# An antibody Fv against a DUF5318 domain-containing protein

A tryptophan on a β-strand was the most distinctive residue of this site on the target, a DUF5318 domain-containing protein from Actinomycetota. All structures and binding outcomes described here were computed, not measured.

Target sequence: MLATVDYTLAKRALLNDVRTGMTSWTDVCDAHPELMRAAKHVGESSRRDCPVCSKTKLRLVTYVYGDGLREENGRVWPLDVGLSMAADRPGSWCYVVEVCVECQWNHLSEAFVARAV

Starting Fv: VH: DVQLQESGPSLVKPSQTLSLTCSVTGDSVKRDIWSWIRKFPGNRLEYMGYVAIYLLIVYNPSLKSRISITRDTSKNQYYLDLNSVTTEDTATYYCANFPLKYWGQGTLVTVSA VL: DIVLTQSPATLSVTPGNSVSLSCRASQSVIANFHWYQQKSHESPRLLIKYTSTLVSGIPSRFSGSGSGTDFTLSINSVETEDFGMYFCQQSSPSTVTFGGGTKLEIK

Predicted complex (target, then binder):
Amino acid sequence: MLATVDYTLAKRALLNDVRTGMTSWTDVCDAHPELMRAAKHVGESSRRDCPVCSKTKLRLVTYVYGDGLREENGRVWPLDVGLSMAADRPGSWCYVVEVCVECQWNHLSEAFVARAV
Amino acid sequence: DVQLQESGPSLVKPSQTLSLTCSVTGDSVKRDIWSWIRKFPGNRLEYMGYVAIYLLIVYNPSLKSRISITRDTSKNQYYLDLNSVTTEDTATYYCANFPLKYWGQGTLVTVSA
Amino acid sequence: DIVLTQSPATLSVTPGNSVSLSCRASQSVIANFHWYQQKSHESPRLLIKYTSTLVSGIPSRFSGSGSGTDFTLSINSVETEDFGMYFCQQSSPSTVTFGGGTKLEIK
Repeated sequence: MLATVDYTLAKRALLNDVRTGMTSWTDVCDAHPELMRAAKHVGESSRRDCPVCSKTKLRLVTYVYGDGLREENGRVWPLDVGLSMAADRPGSWCYVVEVCVECQWNHLSEAFVARAV
Repeated sequence: DVQLQESGPSLVKPSQTLSLTCSVTGDSVKRDIWSWIRKFPGNRLEYMGYVAIYLLIVYNPSLKSRISITRDTSKNQYYLDLNSVTTEDTATYYCANFPLKYWGQGTLVTVSA
Repeated sequence: DIVLTQSPATLSVTPGNSVSLSCRASQSVIANFHWYQQKSHESPRLLIKYTSTLVSGIPSRFSGSGSGTDFTLSINSVETEDFGMYFCQQSSPSTVTFGGGTKLEIK
């Protein structure tokens, strides 16, 4: 019963633009330094290869926005920790971002509204 | 307490770009979801879009070709640019935080030749 | 896309009476359903968040209820300060929409 957005189609369209030259790979491999640090230190490894460089598995990070999170608002978390924090604050918005720590590819994977368990 | 204040021109000519600034105090623009909303004559509200971080930006589909929402964390501000305006874009424009709890006072923008 | 339909468009009430304002969603809304009040020449004010949670500082005569597609804002013993526009809203990371509003006016 979560309102979930899946970014798979948007990701495929962007990658097609890169493959055809409509978009430079440097325009999509531009992860912010803070996102890179988060991916390296708190990100969870996934089973999917980077779609641009193929050199490593993508890492997943989760951003959580919620009423009452104060200084924790908009910070990045491992998925399980982020879900636990969001469960204490029903209606929080959660974003999962995939990151390649080799080439700096980054893209939204999904977004959803957290519910209390 | 979070305070938000809209600023920008009150009159814009058709075909120009409407540019507004929201100045935020009491919280960091970096840490929240920042929205633009407008109220038309006749009391209809329209949610225009939001920015959180630079990859977490969503626009109302009806505005997607014309709207840009950006932020500047060093100034603690975020911005609305609405391109190619017409008289139908005449409205009071509001900035607000998540979940639209604190609102600016609103600024009336009139689009007229 | 989620359309919110508020009814009635205008509701006339004598102060002291109780009223209910309806909002119907075109699709199920799970958690992020909110109610706002807007008086003349003021910014909207959040009254009820997450369907039924009263916002701090809002009088207890306001309450919210509902689930799925049907939501209600109730005002017990309307006071003269309550007249104005009321809007429902749903929000999610992909879509945020407002209802068309209900005008609460003195009978």

Numbering runs sequentially along each chain, not by an antibody scheme. Binder residues are labelled heavy-chain or light-chain, and all others belong to the target.

The tryptophan, Trp93, formed an aromatic surface with Tyr63, Tyr65 and Tyr95, covered by the heavy-chain loops and CDR-L3. Around it lay His32, Asp67, Asn73 and Gly91. Each trial altered the baseline, meaning the best design up to that point.

## The aromatic surface and its rim

With heavy-chain Ile33Phe and light-chain Tyr50Phe and Ser92Arg included, the binder was predicted to fall far short of the baseline. The isoleucine had rested on Tyr65 and Trp93 and the tyrosine on Gly91, while the serine had grazed Trp93 and Val113. No reliable pose emerged, so crowding around the tryptophan was only a possible cause.

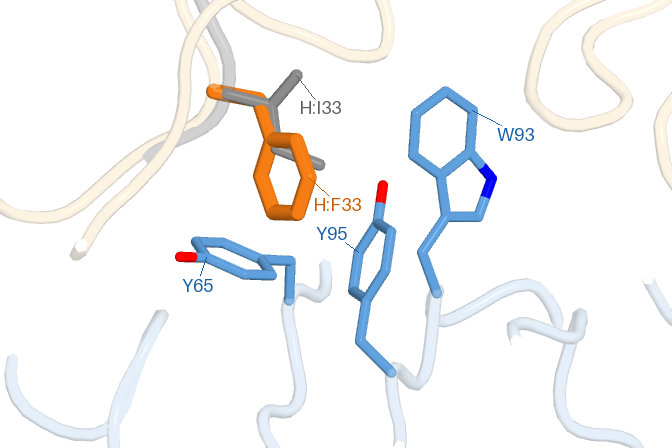
Heavy-chain Ile33Phe is overlaid on the earlier pose near Tyr65, Trp93 and Tyr95, with the old side chain gray, the new one orange and target residues blue. Here and below, any dashes link polar atoms that lie close in one sampled model; the text counts only contacts that most of the models share.

The binder was altered by heavy-chain Arg31Tyr and light-chain Ile30Val, and its predicted grip loosened. The arginine's backbone hydrogen bond to Asn73 gave way to glancing contacts with Tyr65, Asn73 and Gly74. The valine met Leu2 instead of Arg115, and heavy-chain Leu56 lost Tyr65. Any of these changes could have contributed.

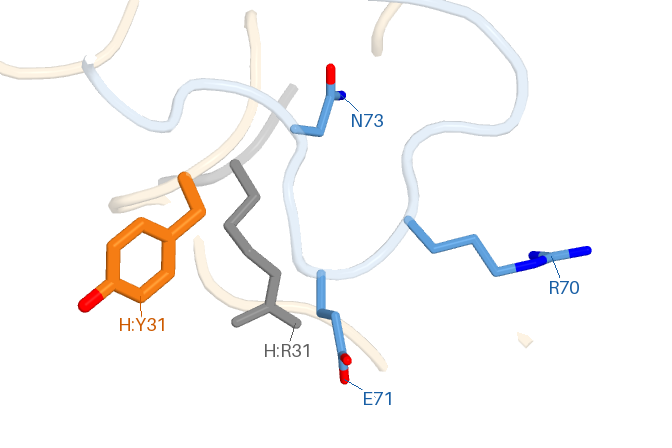
Heavy-chain Arg31Tyr is shown with Arg70, Glu71 and Asn73.

Pairing heavy-chain Tyr54His with heavy-chain Leu56Thr was a large loss for predicted binding. In CDR-H2, the tyrosine had leaned on and hydrogen-bonded to His32, and the leucine had spanned Tyr65, Tyr95 and Leu108. The variant could not be placed confidently, but its smaller, more polar side chains probably covered this surface less well.

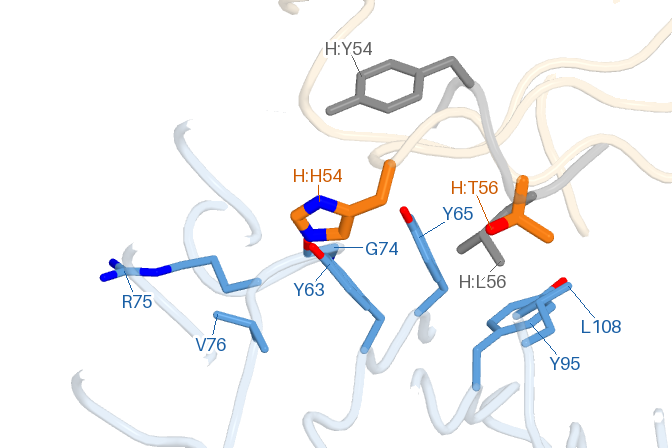
Heavy-chain Tyr54His and Leu56Thr are overlaid on the earlier pose near Tyr63, Tyr65, Tyr95 and Leu108.

Heavy-chain Tyr50Thr, Tyr54Thr and Phe98Ser, applied together, yielded a far looser modelled binder. The first ring had touched Trp93 and hydrogen-bonded to Tyr95, the second had engaged His32, and the third had lain against Gly66 and Trp93. No dependable pose remained, perhaps because short hydroxyl side chains could not reach as far.

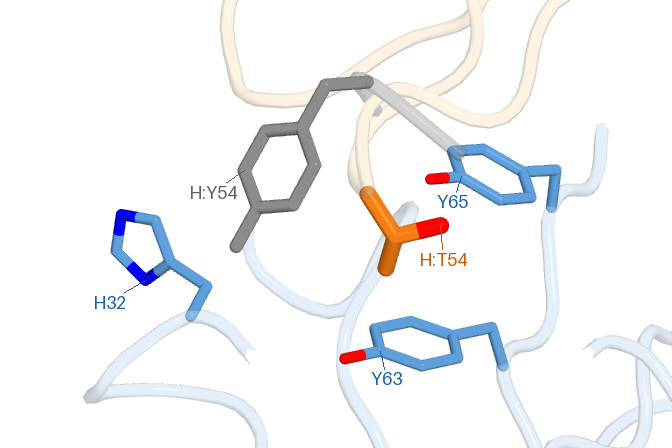
Heavy-chain Tyr54Thr is overlaid on the earlier pose beside His32, Tyr63 and Tyr65.

With heavy-chain Arg31Ser and light-chain Ala31Val and Pro93Val in place, the binder was expected to bind far worse. The arginine's backbone had bonded to Asn73, and the alanine had skimmed Gly91 and Val113. The CDR-L3 proline had nestled among Trp93, Tyr95, Ala111, Phe112 and Val113. Its ring may have held the loop in shape, though the variant gave no trustworthy pose to examine.

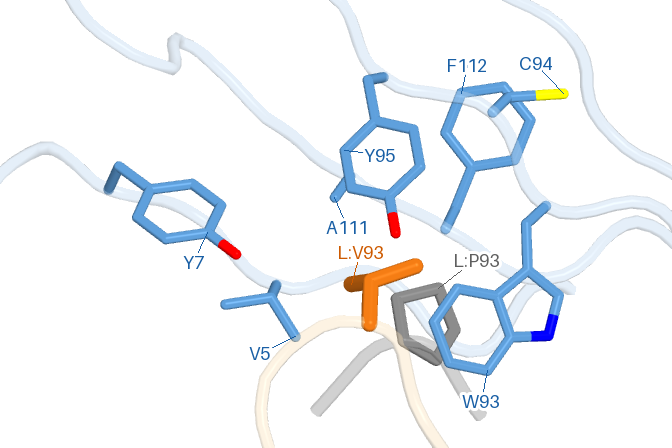
Light-chain Pro93Val is shown among Val5, Trp93, Tyr95, Ala111 and Phe112.

## The Tyr63 side and the light-chain edge

As long as heavy-chain Ile53His and light-chain Ile30Val and Tyr50Leu were included, the binder was predicted to outbind the baseline. The histidine kept the isoleucine's contact with Tyr63 and added a hydrogen bond to it, something a hydrocarbon side chain cannot offer. The valine traded Arg115 for Met1, the leucine met Pro90 instead of Gly91, and heavy-chain Tyr54 gained a bond to the backbone of His32. No replacement could be credited alone, and all three entered the new baseline.

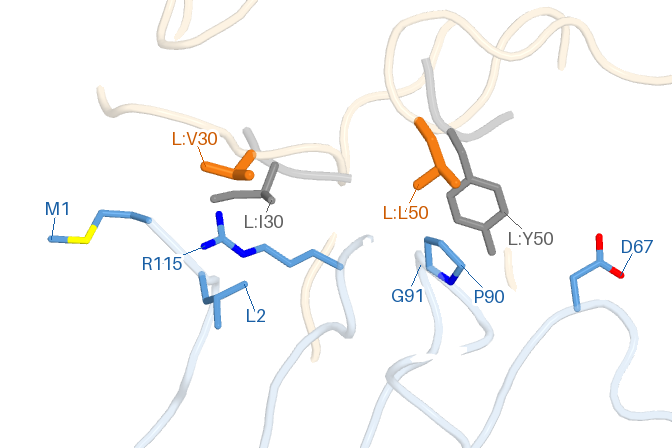
Light-chain Ile30Val and Tyr50Leu are shown with Met1, Pro90, Gly91 and Arg115.

## The loops over the target's strands

Heavy-chain Tyr54Trp and Phe98Met and light-chain Pro93Phe were introduced, and the computed grip loosened greatly. The new tryptophan still touched His32 but lacked the hydrogen bond, and the methionine kept Trp93 while losing Tyr65 and Gly66. The phenylalanine, perhaps too large for the proline's niche, only brushed Val5 and Tyr7. The pose shifted, and heavy-chain Ile33 and light-chain Val96 left Trp93.

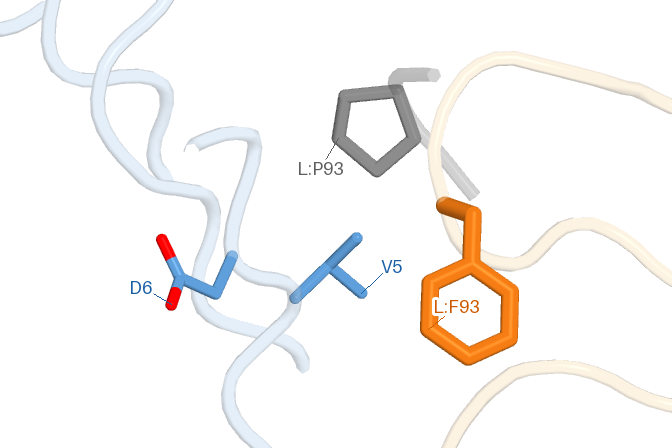
Light-chain Pro93Phe is shown near Val5 and Asp6, with the old binder overlaid on the new pose.

Heavy-chain Leu56Gly with light-chain Ser92Arg was a severe loss for predicted binding. Glycine removed the side chain covering Tyr65, Tyr95 and Leu108, while arginine put bulk and charge where serine had just reached Ala3, Trp93 and Val113. Either could explain why no convincing pose was found.

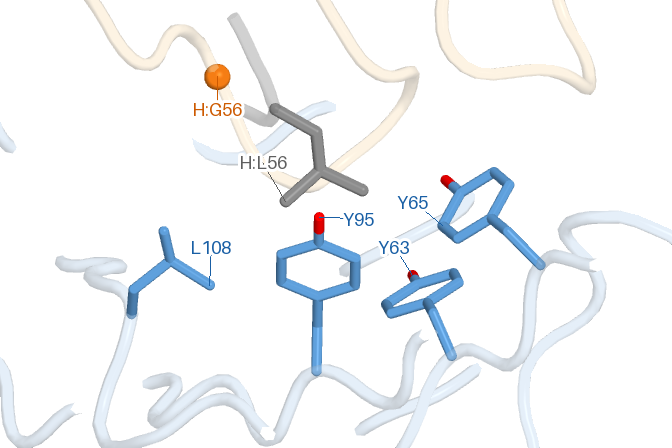
Heavy-chain Leu56Gly is shown with Tyr63, Tyr65, Tyr95 and Leu108.

Applying heavy-chain Ala52Met and light-chain Asn32Tyr yielded a much weaker predicted binder. The methionine added Tyr95 to the alanine's contact with Tyr65. Where asparagine had grazed Val113, tyrosine pressed against Gly91, Trp93 and Val113, hydrogen-bonding to Trp93 and the Gly91 backbone. However, the pose moved, heavy-chain Ile33 and Tyr50 lost Trp93, and heavy-chain Tyr54 lost its bond to His32. The new contacts apparently did not repay those displaced.

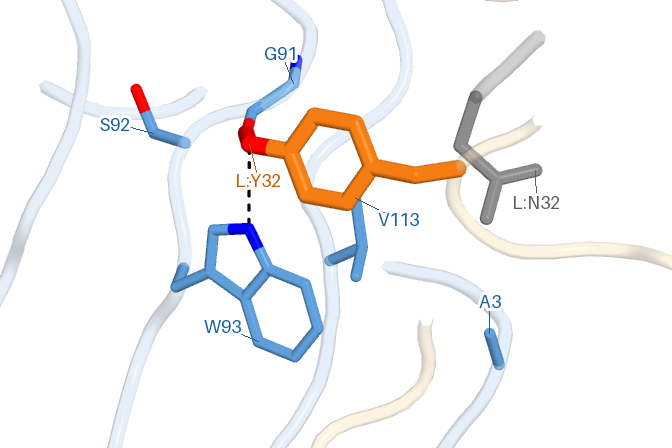
Light-chain Asn32Tyr is shown with Gly91, Trp93 and Val113.

## Behind the contact surface

With heavy-chain Val58Leu and light-chain Val29Ile in place, the binder was expected to bind better. Neither position, in CDR-H2 and CDR-L1 respectively, touched the target steadily before or after, although heavy-chain Leu56 gained Tyr63. Slightly larger side chains may have adjusted the loops from behind, but the contacts did not establish this. Both replacements were carried forward.

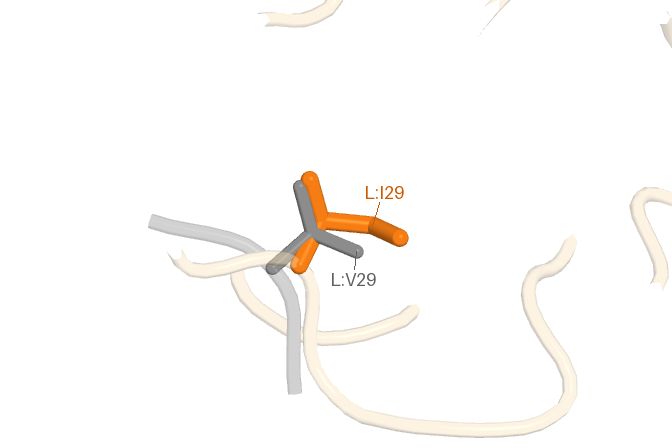
Light-chain Val29Ile is shown with no target residue close enough to draw.

## Around Tyr95 and Leu108

With heavy-chain Leu56Thr and Phe98Tyr included, the binder was predicted to underperform the baseline by a wide margin. The leucine had covered Tyr63, Tyr65, Tyr95 and Leu108, and the phenylalanine Tyr65, Gly66 and Trp93. In the shifted pose, neither successor held a lasting contact. Both brought hydroxyl groups, which can be costly to bury without a partner.

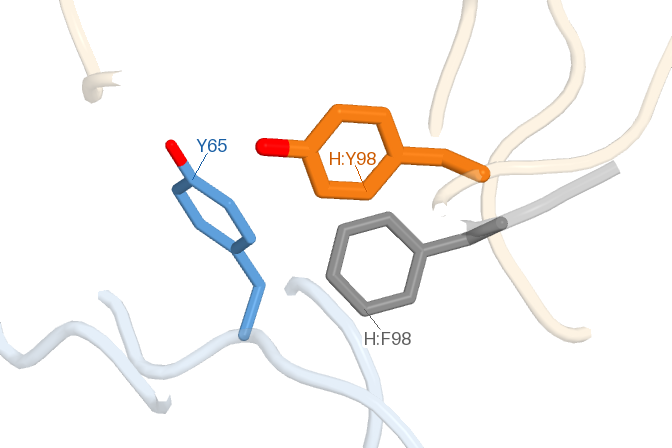
Heavy-chain Phe98Tyr is shown near Tyr65, with the old binder overlaid on the new pose.

The binder was altered by heavy-chain Tyr50Trp and light-chain Pro93Val, and its modelled hold weakened sharply. The new tryptophan still lay against Trp93 and Tyr95 but lacked the tyrosine's hydrogen bond to Tyr95. The valine kept most of the proline's neighbours, exchanging Val113 for Val5 and Phe112. So much packing survived that the missing bond or a less rigid CDR-L3 seemed a likelier cause.

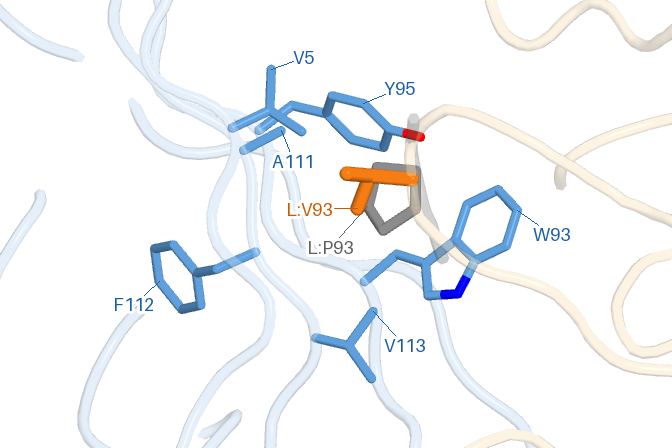
Light-chain Pro93Val is shown with Val5, Trp93, Tyr95, Ala111, Phe112 and Val113.

Heavy-chain Tyr50Trp and Leu56Phe with light-chain Ser94Ile amounted to a large loss for computed binding. The tyrosine and leucine had both met Tyr95, and the serine had touched Val5. Enlarging both neighbours of Tyr95 may have overfilled the space, but there was no reliable pose to confirm it.

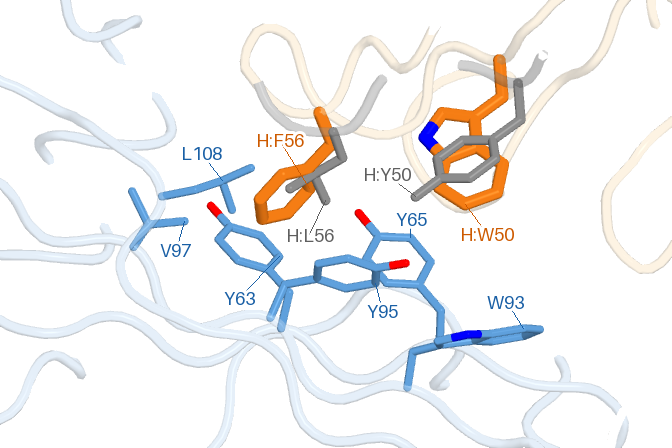
Heavy-chain Leu56Phe and Tyr50Trp are shown with Tyr63, Tyr65, Trp93, Tyr95 and Leu108.

Heavy-chain Leu56Thr and light-chain Ser92Asp, applied to the baseline, yielded a far looser predicted binder. The threonine kept none of the leucine's contacts with the tyrosines or Leu108, and heavy-chain Ile33 lost Trp93. The aspartate, like the serine, merely grazed Trp93. Lost hydrophobic packing was the clearest explanation, though the added charge could also have mattered.

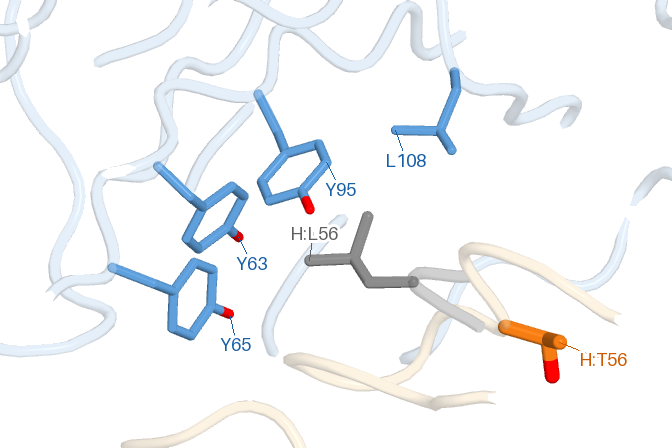
Heavy-chain Leu56Thr is shown with Tyr63, Tyr65, Tyr95 and Leu108.

## The Val5 edge and the polar loop

With heavy-chain Ala52Thr and light-chain Ser94Leu in place, much poorer binding was expected. The alanine had sat against Tyr65 and the serine against Val5, and the variant found no settled pose. Together with the earlier methionine trial, this suggested little spare room at heavy-chain position 52, although neither trial isolated it.

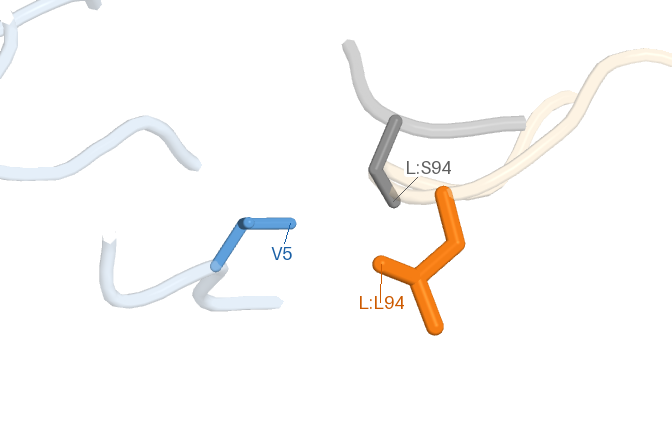
Light-chain Ser94Leu is overlaid on the earlier pose beside Val5.

As long as heavy-chain Pro99Met and light-chain Ser94Asp were included, the binder was predicted to outbind the baseline. The CDR-H3 methionine touched Asp67 as the proline had, and the aspartate stayed against Val5. Elsewhere, light-chain Ala31 gained Val113 and light-chain Pro93 gained Val5, while heavy-chain Phe98 lost Tyr65. The direct contacts did not explain the gain, which may have reflected closer seating of the light chain. Both replacements joined the baseline.

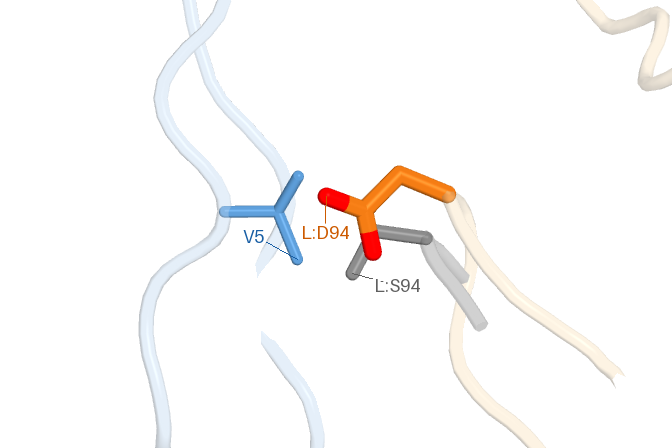
Light-chain Ser94Asp is shown beside Val5.

Heavy-chain His53Met and light-chain Val30Asn and Asp94Met were introduced, and the predicted grip slackened greatly. The heavy-chain methionine kept Tyr63 and bonded to Tyr65 through its own backbone, but lost the hydrogen bond that histidine made to the Gly74 backbone in this baseline. The asparagine only skimmed Ala3 and Arg115, both of which valine had engaged, and light-chain Asn32 lost its hold on Gly91. The light-chain methionine reached Tyr7 as well as Val5, apparently too little to offset the lost polar contacts.

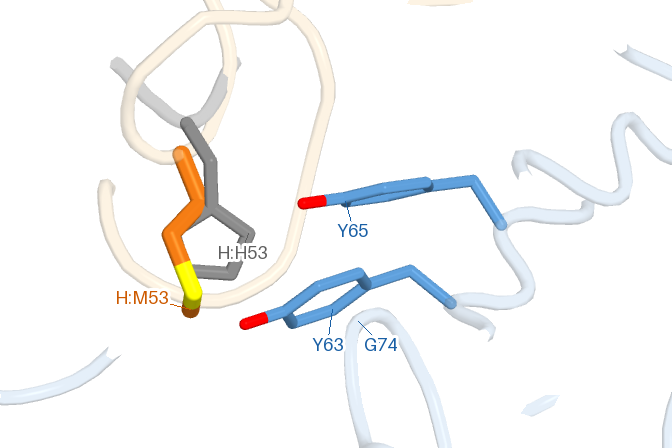
Heavy-chain His53Met is shown with Tyr63, Tyr65 and Gly74.

Heavy-chain Arg31Lys with light-chain Ser91Phe was a loss for predicted binding. The lysine kept the backbone bond to Asn73 and added a salt bridge to Glu71, while the phenylalanine pressed on Trp93, which serine had hardly reached. These contacts looked favourable and did not explain the result.

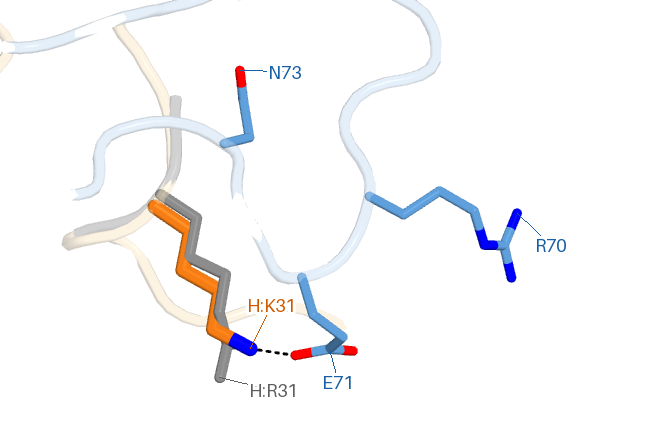
Heavy-chain Arg31Lys is shown with Arg70, Glu71 and Asn73.

## The whole interface

The best design carried heavy-chain Ile53His, Val58Leu and Pro99Met and light-chain Val29Ile, Ile30Val, Tyr50Leu and Ser94Asp. It was predicted to bind far better than the starting Fv, with a confidently modelled interface.

Final Fv: VH: DVQLQESGPSLVKPSQTLSLTCSVTGDSVKRDIWSWIRKFPGNRLEYMGYVAHYLLILYNPSLKSRISITRDTSKNQYYLDLNSVTTEDTATYYCANFMLKYWGQGTLVTVSA VL: DIVLTQSPATLSVTPGNSVSLSCRASQSIVANFHWYQQKSHESPRLLIKLTSTLVSGIPSRFSGSGSGTDFTLSINSVETEDFGMYFCQQSSPDTVTFGGGTKLEIK

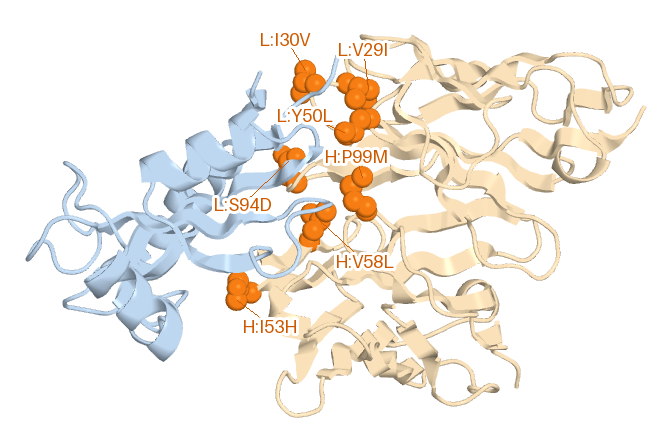
The final complex is shown with the target pale blue, the binder pale orange and side chains that differ from the start as orange spheres.

The predictions favoured a close, largely hydrophobic fit over Trp93 and the neighbouring tyrosines. It was carried by aliphatic heavy-chain Ile33 and Leu56, small heavy-chain Ala52, aromatic heavy-chain Phe98 and compact light-chain Pro93, with heavy-chain Tyr50 supplying both a ring and a hydrogen bond to Tyr95.

At the rim, they favoured hydrogen-bonding rings, with heavy-chain His53 by Tyr63 and Gly74 and heavy-chain Tyr54 by His32 and Glu34. The final model also had light-chain Asn32 bonded to the Gly91 backbone, and heavy-chain Lys101 and light-chain Lys49 paired with Asp67. At light-chain position 94, aspartate accompanied a gain, whereas isoleucine, leucine and methionine accompanied losses.

Because replacements always came in groups, these preferences remained inferences. The predictions argued against shrinking, enlarging or adding polarity to the central side chains, and against gaining contacts at the price of uncovering Trp93. They favoured keeping that centre intact while adjusting the rim and the residues behind it.